Side-chain replacements in a minibinder against an Enterobacteriaceae prophage protein

The target is a prophage protein from Enterobacteriaceae, modelled with this sequence: MNPVSLCDAKCRVQQAQEMLSLWLEATTNDDRTANLLGGVLTMLDGIPDVMDAAEGELCVMDALTRSGGKA

The starting binder has this sequence: PTAEERRRRVVGLMTIIKTLVNLVGVIVEAYRLVELPAVKELRRMYEELKGAYERDIKYLLENGILSREDVELIERLAREEVAAMS

Modelled complex:
């Protein structure tokens, strides 16, 4: 059983992206922190979209499984 | 900012990052046998994110910005955050 849904995970990723972006804006005197944030933000870019696509693929697969595969 | 304030900010940042690594990892593991294109792409992105975290932690330890104790705290807090979502 998966305790975390893709929808919930996507929302949390988007919340973290916002929080990290705000933190980056607030970081004025710490280039090390800004570099780490920028790198992570780059890697997070696109993850919510791929999660959406994965959810759609899994939804179709689940629907086919529930119908017994006869469709 | 004092060295202590800087250290706490770095701990906070890395905790957010590790929480996301763990969160995406839970999803990827739940669907590890699934061969759908977007699921596979998410798996690839997870490995990239995990690698970035590991490189950043190594850098921070090697440069004395974080102690081993700090890393243990980061990983504990990140585990607790994901568990709270369940």
């Amino acid at each position: 059983m998966n305790p975390v849904s893709l929808c919930d995970a996507k929302c949390r990723v988007q919340q973290a992206q916002e929080m990290l972006s705000l933190w980056l804006e607030a970081t004025t005197n710490d280039d090390r922190t800004a570099n780490l944030l920028g790198g992570v933000l780059t890697m997070l870019d696109g993850i919510p979209d791929v999660m959406d696509a994965a959810e759609g693929e899994l939804c179709v697969m689940d629907a086919l499984t529930r119908s017994g595969g006869k469709a | 900012p004092t060295a202590e304030e800087r250290r706490r900010r770095v701990v906070g940042l890395m905790t957010i990052i590790k929480t996301l690594v763990n969160l995406v990892g839970v999803i990827v593991e739940a669907y590890r046998l699934v061969e759908l294109p977007a699921v596979k792409e998410l798996r690839r992105m997870y490995e990239e994110l995990k690698g970035a975290y590991e490189r950043d932690i190594k850098y921070l330890l090697e440069n004395g910005i974080l102690s081993r104790e700090d890393v243990e705290l980061i990983e504990r807090l990140a585990r607790e955050e994901v568990a709270a979502m369940s």

All structures and all effects of sequence changes are inferred from computational predictions rather than measured.

The first design puts glycine in place of the binder's Met45, a second-helix residue that rests against target Gly46, Ile47 and Val50. This variant is predicted to bind far less tightly than the starting design and is dropped. Gly45 makes no stable contact with the target. Removing the side chain probably leaves a nonpolar patch uncovered, and glycine may also loosen the helix.

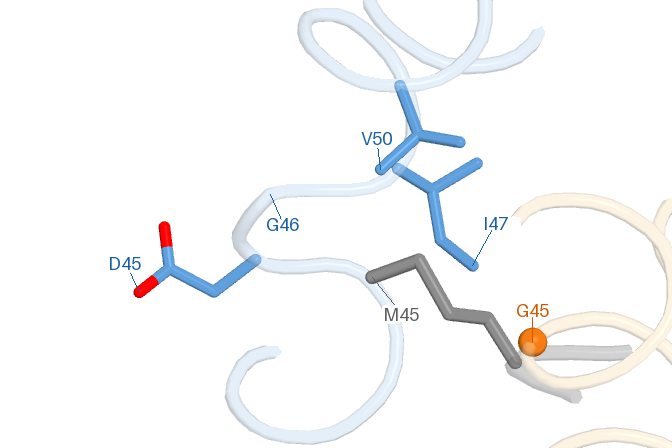
Glycine in place of Met45 near target Gly46, Ile47 and Val50, with the old side chain gray, the new residue orange and target residues blue. Each close-up shows one of several predicted models, with close polar atoms joined by dashes; a bond that most other predictions lack is treated as absent in the text.

The next design has valine in place of first-helix Ile27, which contacts target Val4, Leu6 and Ala9, and isoleucine in place of Leu60, which grazes target Leu36. In the model, this binder engages the target about as tightly as the starting design, which is retained. Val27 reaches only Leu6, while Ile60 remains marginal. A smaller nonpolar residue at position 27 appears tolerable.

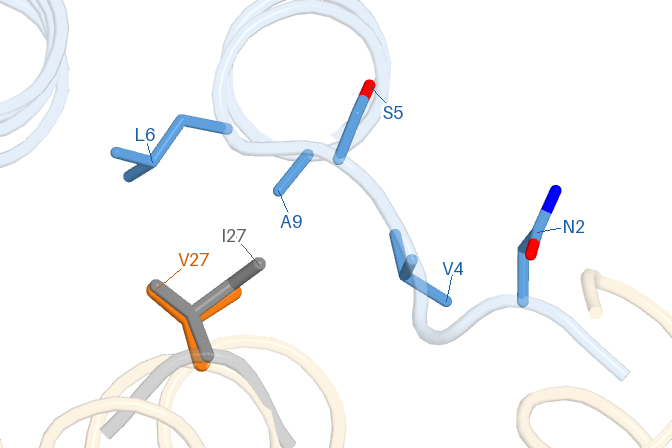
Valine in place of Ile27, near target Val4, Leu6 and Ala9.

Arginine then goes in place of first-helix Ala30, which has no stable target contact, and lysine in place of second-helix Glu48, which lies against target Met43. Upon these replacements, the complex is predicted to form more readily, and both are carried forward. Arg30 hydrogen-bonds to the backbone of target Val4, while Lys48 only brushes Met43. The new bond plausibly helps, although this design cannot separate the two replacements.

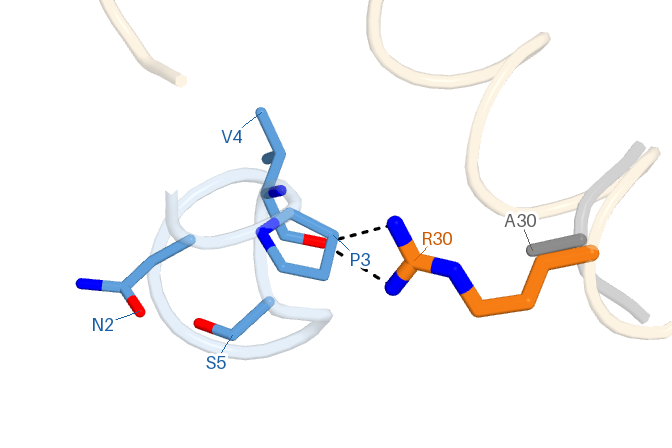
Arginine in place of Ala30, near target Asn2, Pro3, Val4 and Ser5.

The second helix next receives valine in place of Ala52, which contacts target Met43, and leucine in place of Asp56, which lightly touches target Leu36. Against the best design so far, predicted binding is about equivalent, and neither is kept. Val52 still meets Met43, and Leu56 finds no lasting partner, so the extra nonpolar bulk seems to add little.

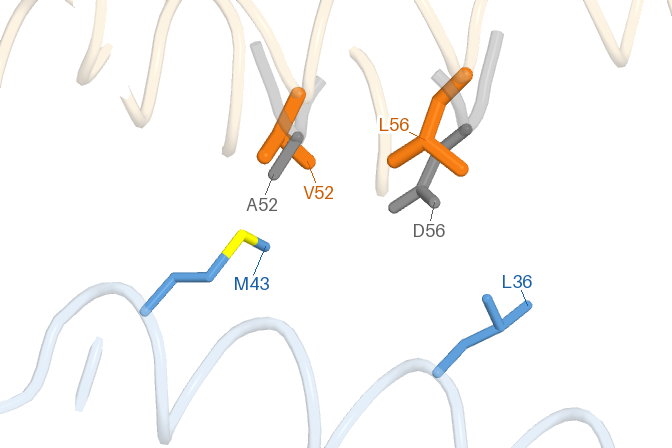
Valine in place of Ala52 and leucine in place of Asp56, near target Met43 and Leu36.

Another design has leucine in place of Arg30, the binder residue bonded to the backbone of target Val4. The calculations indicate that this disfavors complex formation, so arginine stays. Leu30 makes no persistent contact, and its side chain cannot donate a hydrogen bond. Because Lys48 is unchanged, the comparison suggests that Arg30 contributes in its own right.

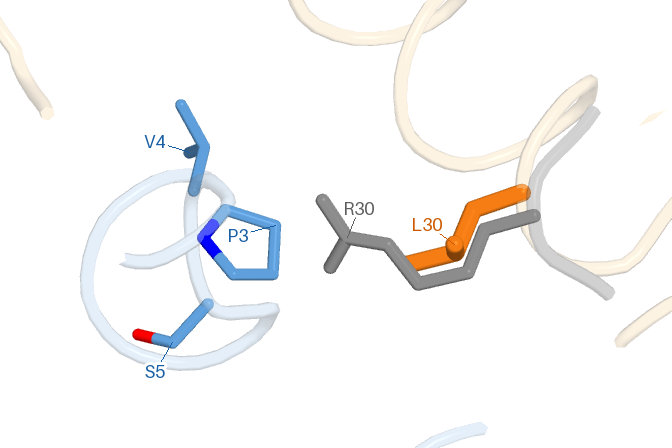
Leucine in place of Arg30, near target Pro3, Val4 and Ser5.

Glutamine in place of first-helix Ile16, which contacts target Met19 and Leu20, is paired with phenylalanine in place of the terminal Ser86, which skims target Met1, Asn2 and Val4. The variant is expected to bind far less tightly than the best design so far and is dropped. Gln16 meets target Leu20 and Trp23, and Phe86 meets target Pro3 and Val4. A polar amide on a nonpolar surface is a likely cost, but the phenylalanine may share responsibility.

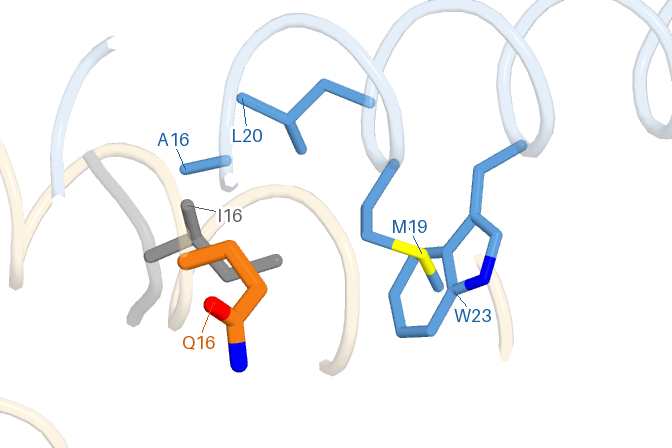
Glutamine in place of Ile16, near target Met19, Leu20 and Trp23.

In the third helix, isoleucine goes in place of Val82, which makes only glancing contact with target Val4. The binder bearing it is modelled to engage the target about as tightly as the best design so far, and valine is retained. Ile82 has no stable target contact, which suggests that the position is too peripheral for an added carbon to matter.

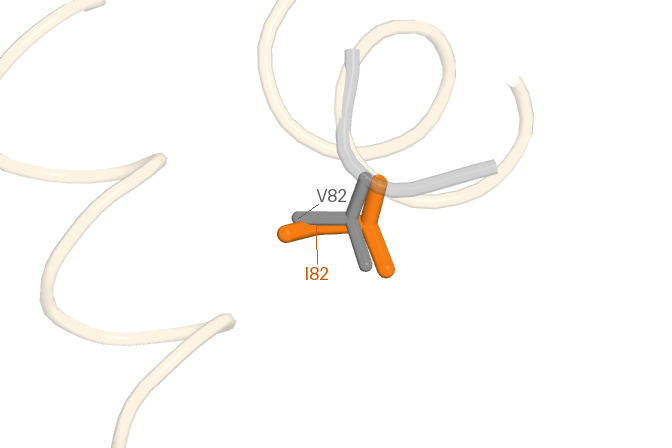
Isoleucine in place of Val82, with no target residue close enough to be drawn.

Two first-helix replacements follow: asparagine in place of Arg6, which grazes target Asp30, and phenylalanine in place of Leu23, which contacts target Val4, Ala9 and Arg12. The complex is predicted to form about as readily, and neither is carried forward. Asn6 has no lasting contact, while Phe23 keeps the leucine's partners. The site apparently accommodates a ring without clearly rewarding it.

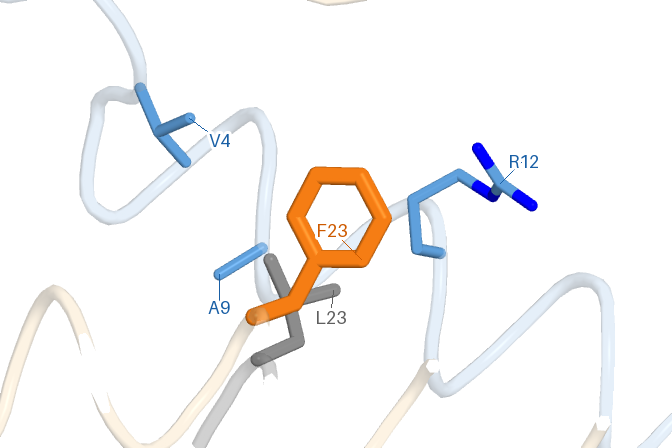
Phenylalanine in place of Leu23, near target Val4, Ala9 and Arg12.

The next design has methionine in place of first-helix Leu20, which sits among target Arg12, Val13, Ala16 and Leu44. Relative to the best design so far, computed binding is roughly equivalent, and leucine stays. Met20 touches the same residues, probably because a flexible nonpolar side chain of similar size can fill the same space.

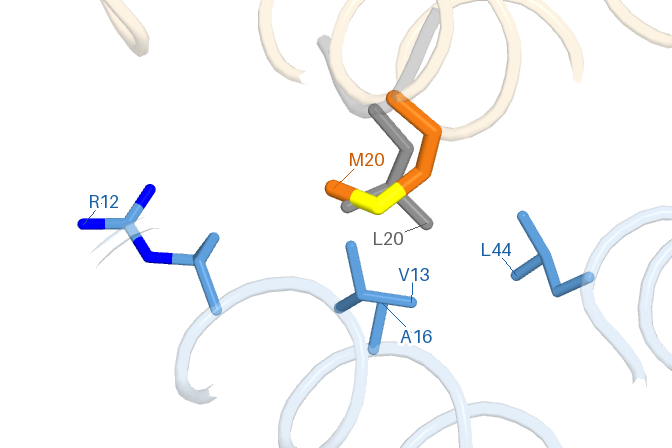
Methionine in place of Leu20, near target Arg12, Val13, Ala16 and Leu44.

Glutamate in place of Arg6, at the edge of target Asp30, is combined with lysine in place of second-helix Leu42, which lies against target Val50 and Met51. The calculations indicate that the pair strongly disfavors complex formation, and it is dropped. The binder cannot be placed reliably on the target, so its new contacts are unknown. Burying a charge at position 42 is a plausible cause, though repulsion between Glu6 and target Asp30 may also contribute.

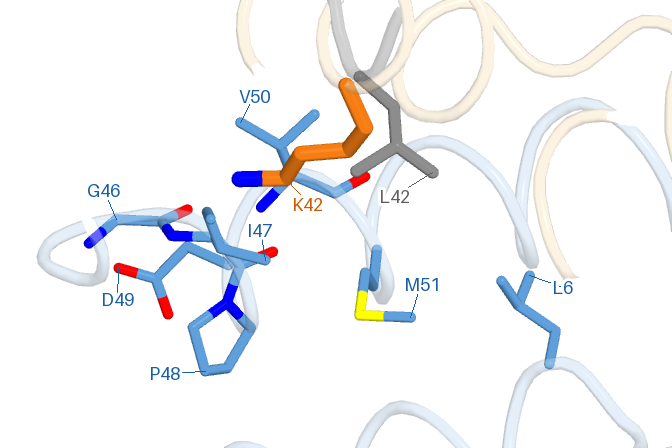
Lysine in place of Leu42, laid onto the earlier design's pose, near target Ile47, Val50 and Met51.

Lysine next goes in place of Ala38, which contacts target Ala53, Ala54 and Glu57 from the start of the second helix and forms a backbone hydrogen bond with Glu57. This variant is predicted to bind about as well as the best design so far and is not kept. Lys38 preserves all these interactions, which presumably depend more on the helix position than on side-chain length.

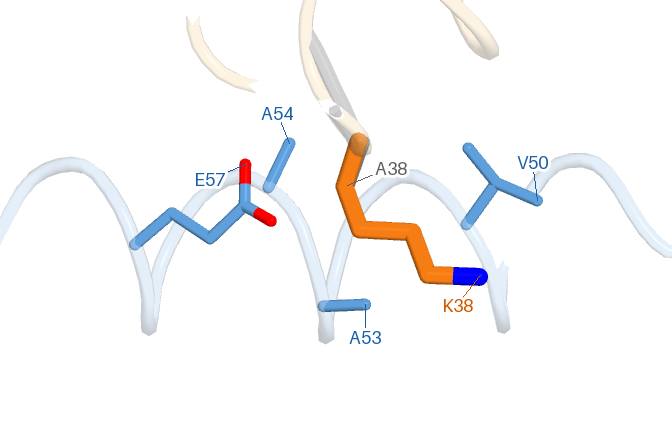
Lysine in place of Ala38, near target Ala53, Ala54 and Glu57.

Another second-helix design has asparagine in place of Met45, which covers target Gly46, Ile47 and Val50, and tryptophan in place of Leu49, which contacts target Leu44. In the model, this binder engages the target about as tightly as the best design so far, and neither replacement is retained. Asn45 touches only Ile47, while Trp49 spreads over target Met43, Leu44 and Ile47. The large ring may offset the shorter neighbor, or asparagine may simply be less disruptive than glycine.

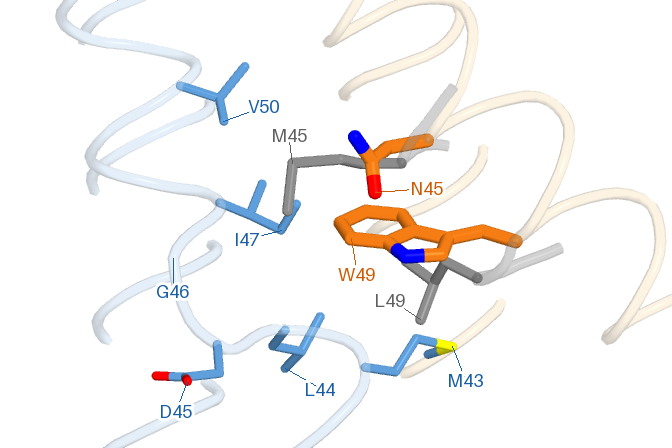
Asparagine in place of Met45 and tryptophan in place of Leu49, near target Met43, Leu44, Ile47 and Val50.

Tryptophan then goes in place of third-helix Glu81, which forms a salt bridge with target Arg12. Upon this replacement, the complex is predicted to form less readily, so glutamate stays. Trp81 finds no stable partner, and binder Leu20 and Met85 lose contact with target Arg12 and Val4, respectively. The cost may reflect both the lost charge pair and disturbed packing nearby.

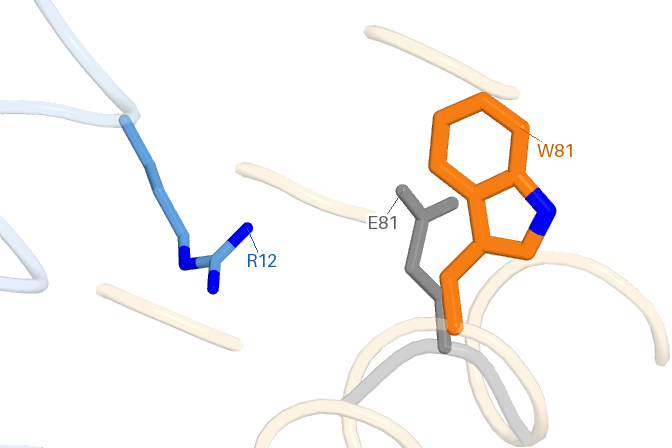
Tryptophan in place of Glu81, near target Arg12.

The following design has glutamate in place of second-helix Tyr59, which only brushes target Arg32. Compared with the best design so far, predicted binding is stronger, and the replacement is carried forward. Glu59 has no stable contact, but binder Asp56 meets target Leu36, and binder Arg9 trades target Trp23 for a salt bridge with target Asp30. That bridge also appears in neutral designs, so the contacts do not clearly explain the gain. Longer-range attraction to Arg32 is one possibility.

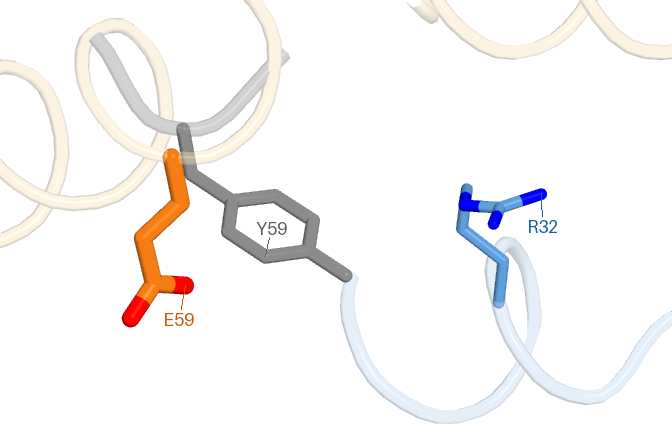
Glutamate in place of Tyr59, near target Arg32.

Histidine next goes in place of Ile27, which now contacts target Leu6 and Ala9. The calculations indicate that this disfavors complex formation, and isoleucine is retained. His27 touches target Ser5 and Leu6 and hydrogen-bonds to the backbone of target Val4, while binder Arg30 loses its own bond there. Whereas the smaller valine seemed tolerable, a polar ring may fit poorly and compete with Arg30.

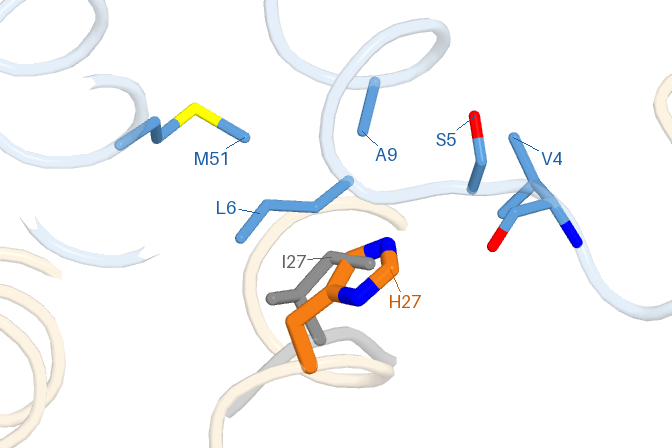
Histidine in place of Ile27, near target Val4, Ser5, Leu6 and Ala9.

A further design has histidine in place of first-helix Ile17, which rests against target Val40. This variant is expected to bind more tightly than the best design so far and is carried forward. His17 still contacts Val40, and binder Leu49 gains target Met43 as Lys48 loses it. Target Arg12 loses its contact with binder Leu20 and its salt bridge with Glu81. A small shift in packing may be responsible, but these contacts offer no clear explanation.

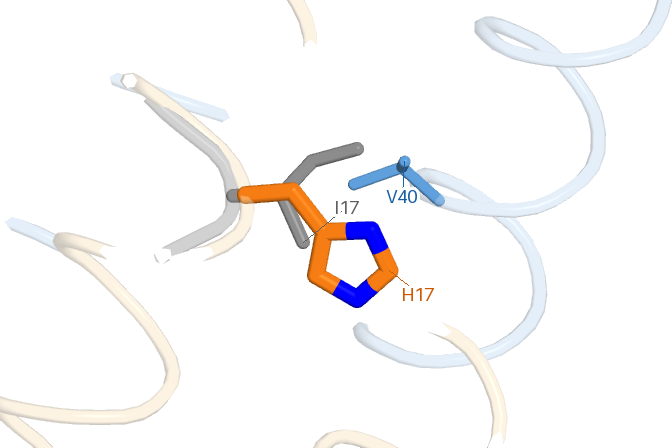
Histidine in place of Ile17, near target Val40.

Glutamate then goes in place of third-helix Arg68, which has no lasting target contact. The binder bearing it is predicted to engage the target about as tightly as the best design so far, and arginine stays. Glu68 likewise has no partner, so the charge reversal probably lies too far from the target to matter.

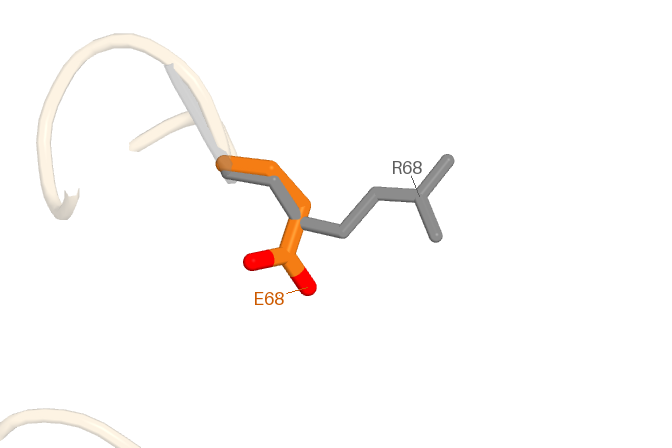
Glutamate in place of Arg68, with no target residue close enough to be drawn.

The best design overall carries His17, Arg30, Lys48 and Glu59, and is predicted to bind far better than the starting design, with a confidently modelled interface. Its sequence is: PTAEERRRRVVGLMTIHKTLVNLVGVIVERYRLVELPAVKELRRMYEKLKGAYERDIKELLENGILSREDVELIERLAREEVAAMS

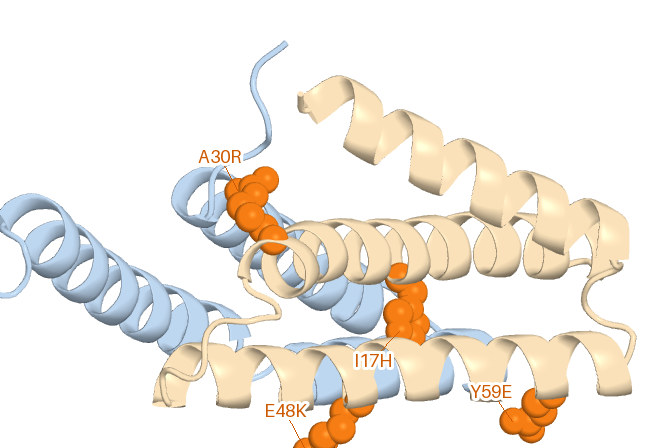
The whole final complex, with the target pale blue, the binder pale orange and the side chains that differ from the start as orange spheres.

The predictions favor a largely nonpolar face built from the binder's first two helices. On the first, Leu13, Ile16, Leu20, Leu23 and Ile27 cover a target surface that includes Leu6, Ala9, Val13, Met19 and Trp23. On the second, Leu42, Met45 and Leu49 cover the target from Met43 to Met51, while binder residues 36 to 39 meet target Ala54, Glu57 and Leu58. Other nonpolar side chains appear tolerated at binder positions 20, 23, 27 and 52, without evident gain.

Around this face, the predictions favor arginine at binder position 30 to reach the backbone of target Val4, glutamate at 59 near target Arg32, histidine at 17 against target Val40, and glutamate over tryptophan at 81. They disfavor glycine at 45, leucine at 30 and histidine at 27. Polar or charged residues at 16 and 42 also look best avoided, although that inference rests on paired replacements.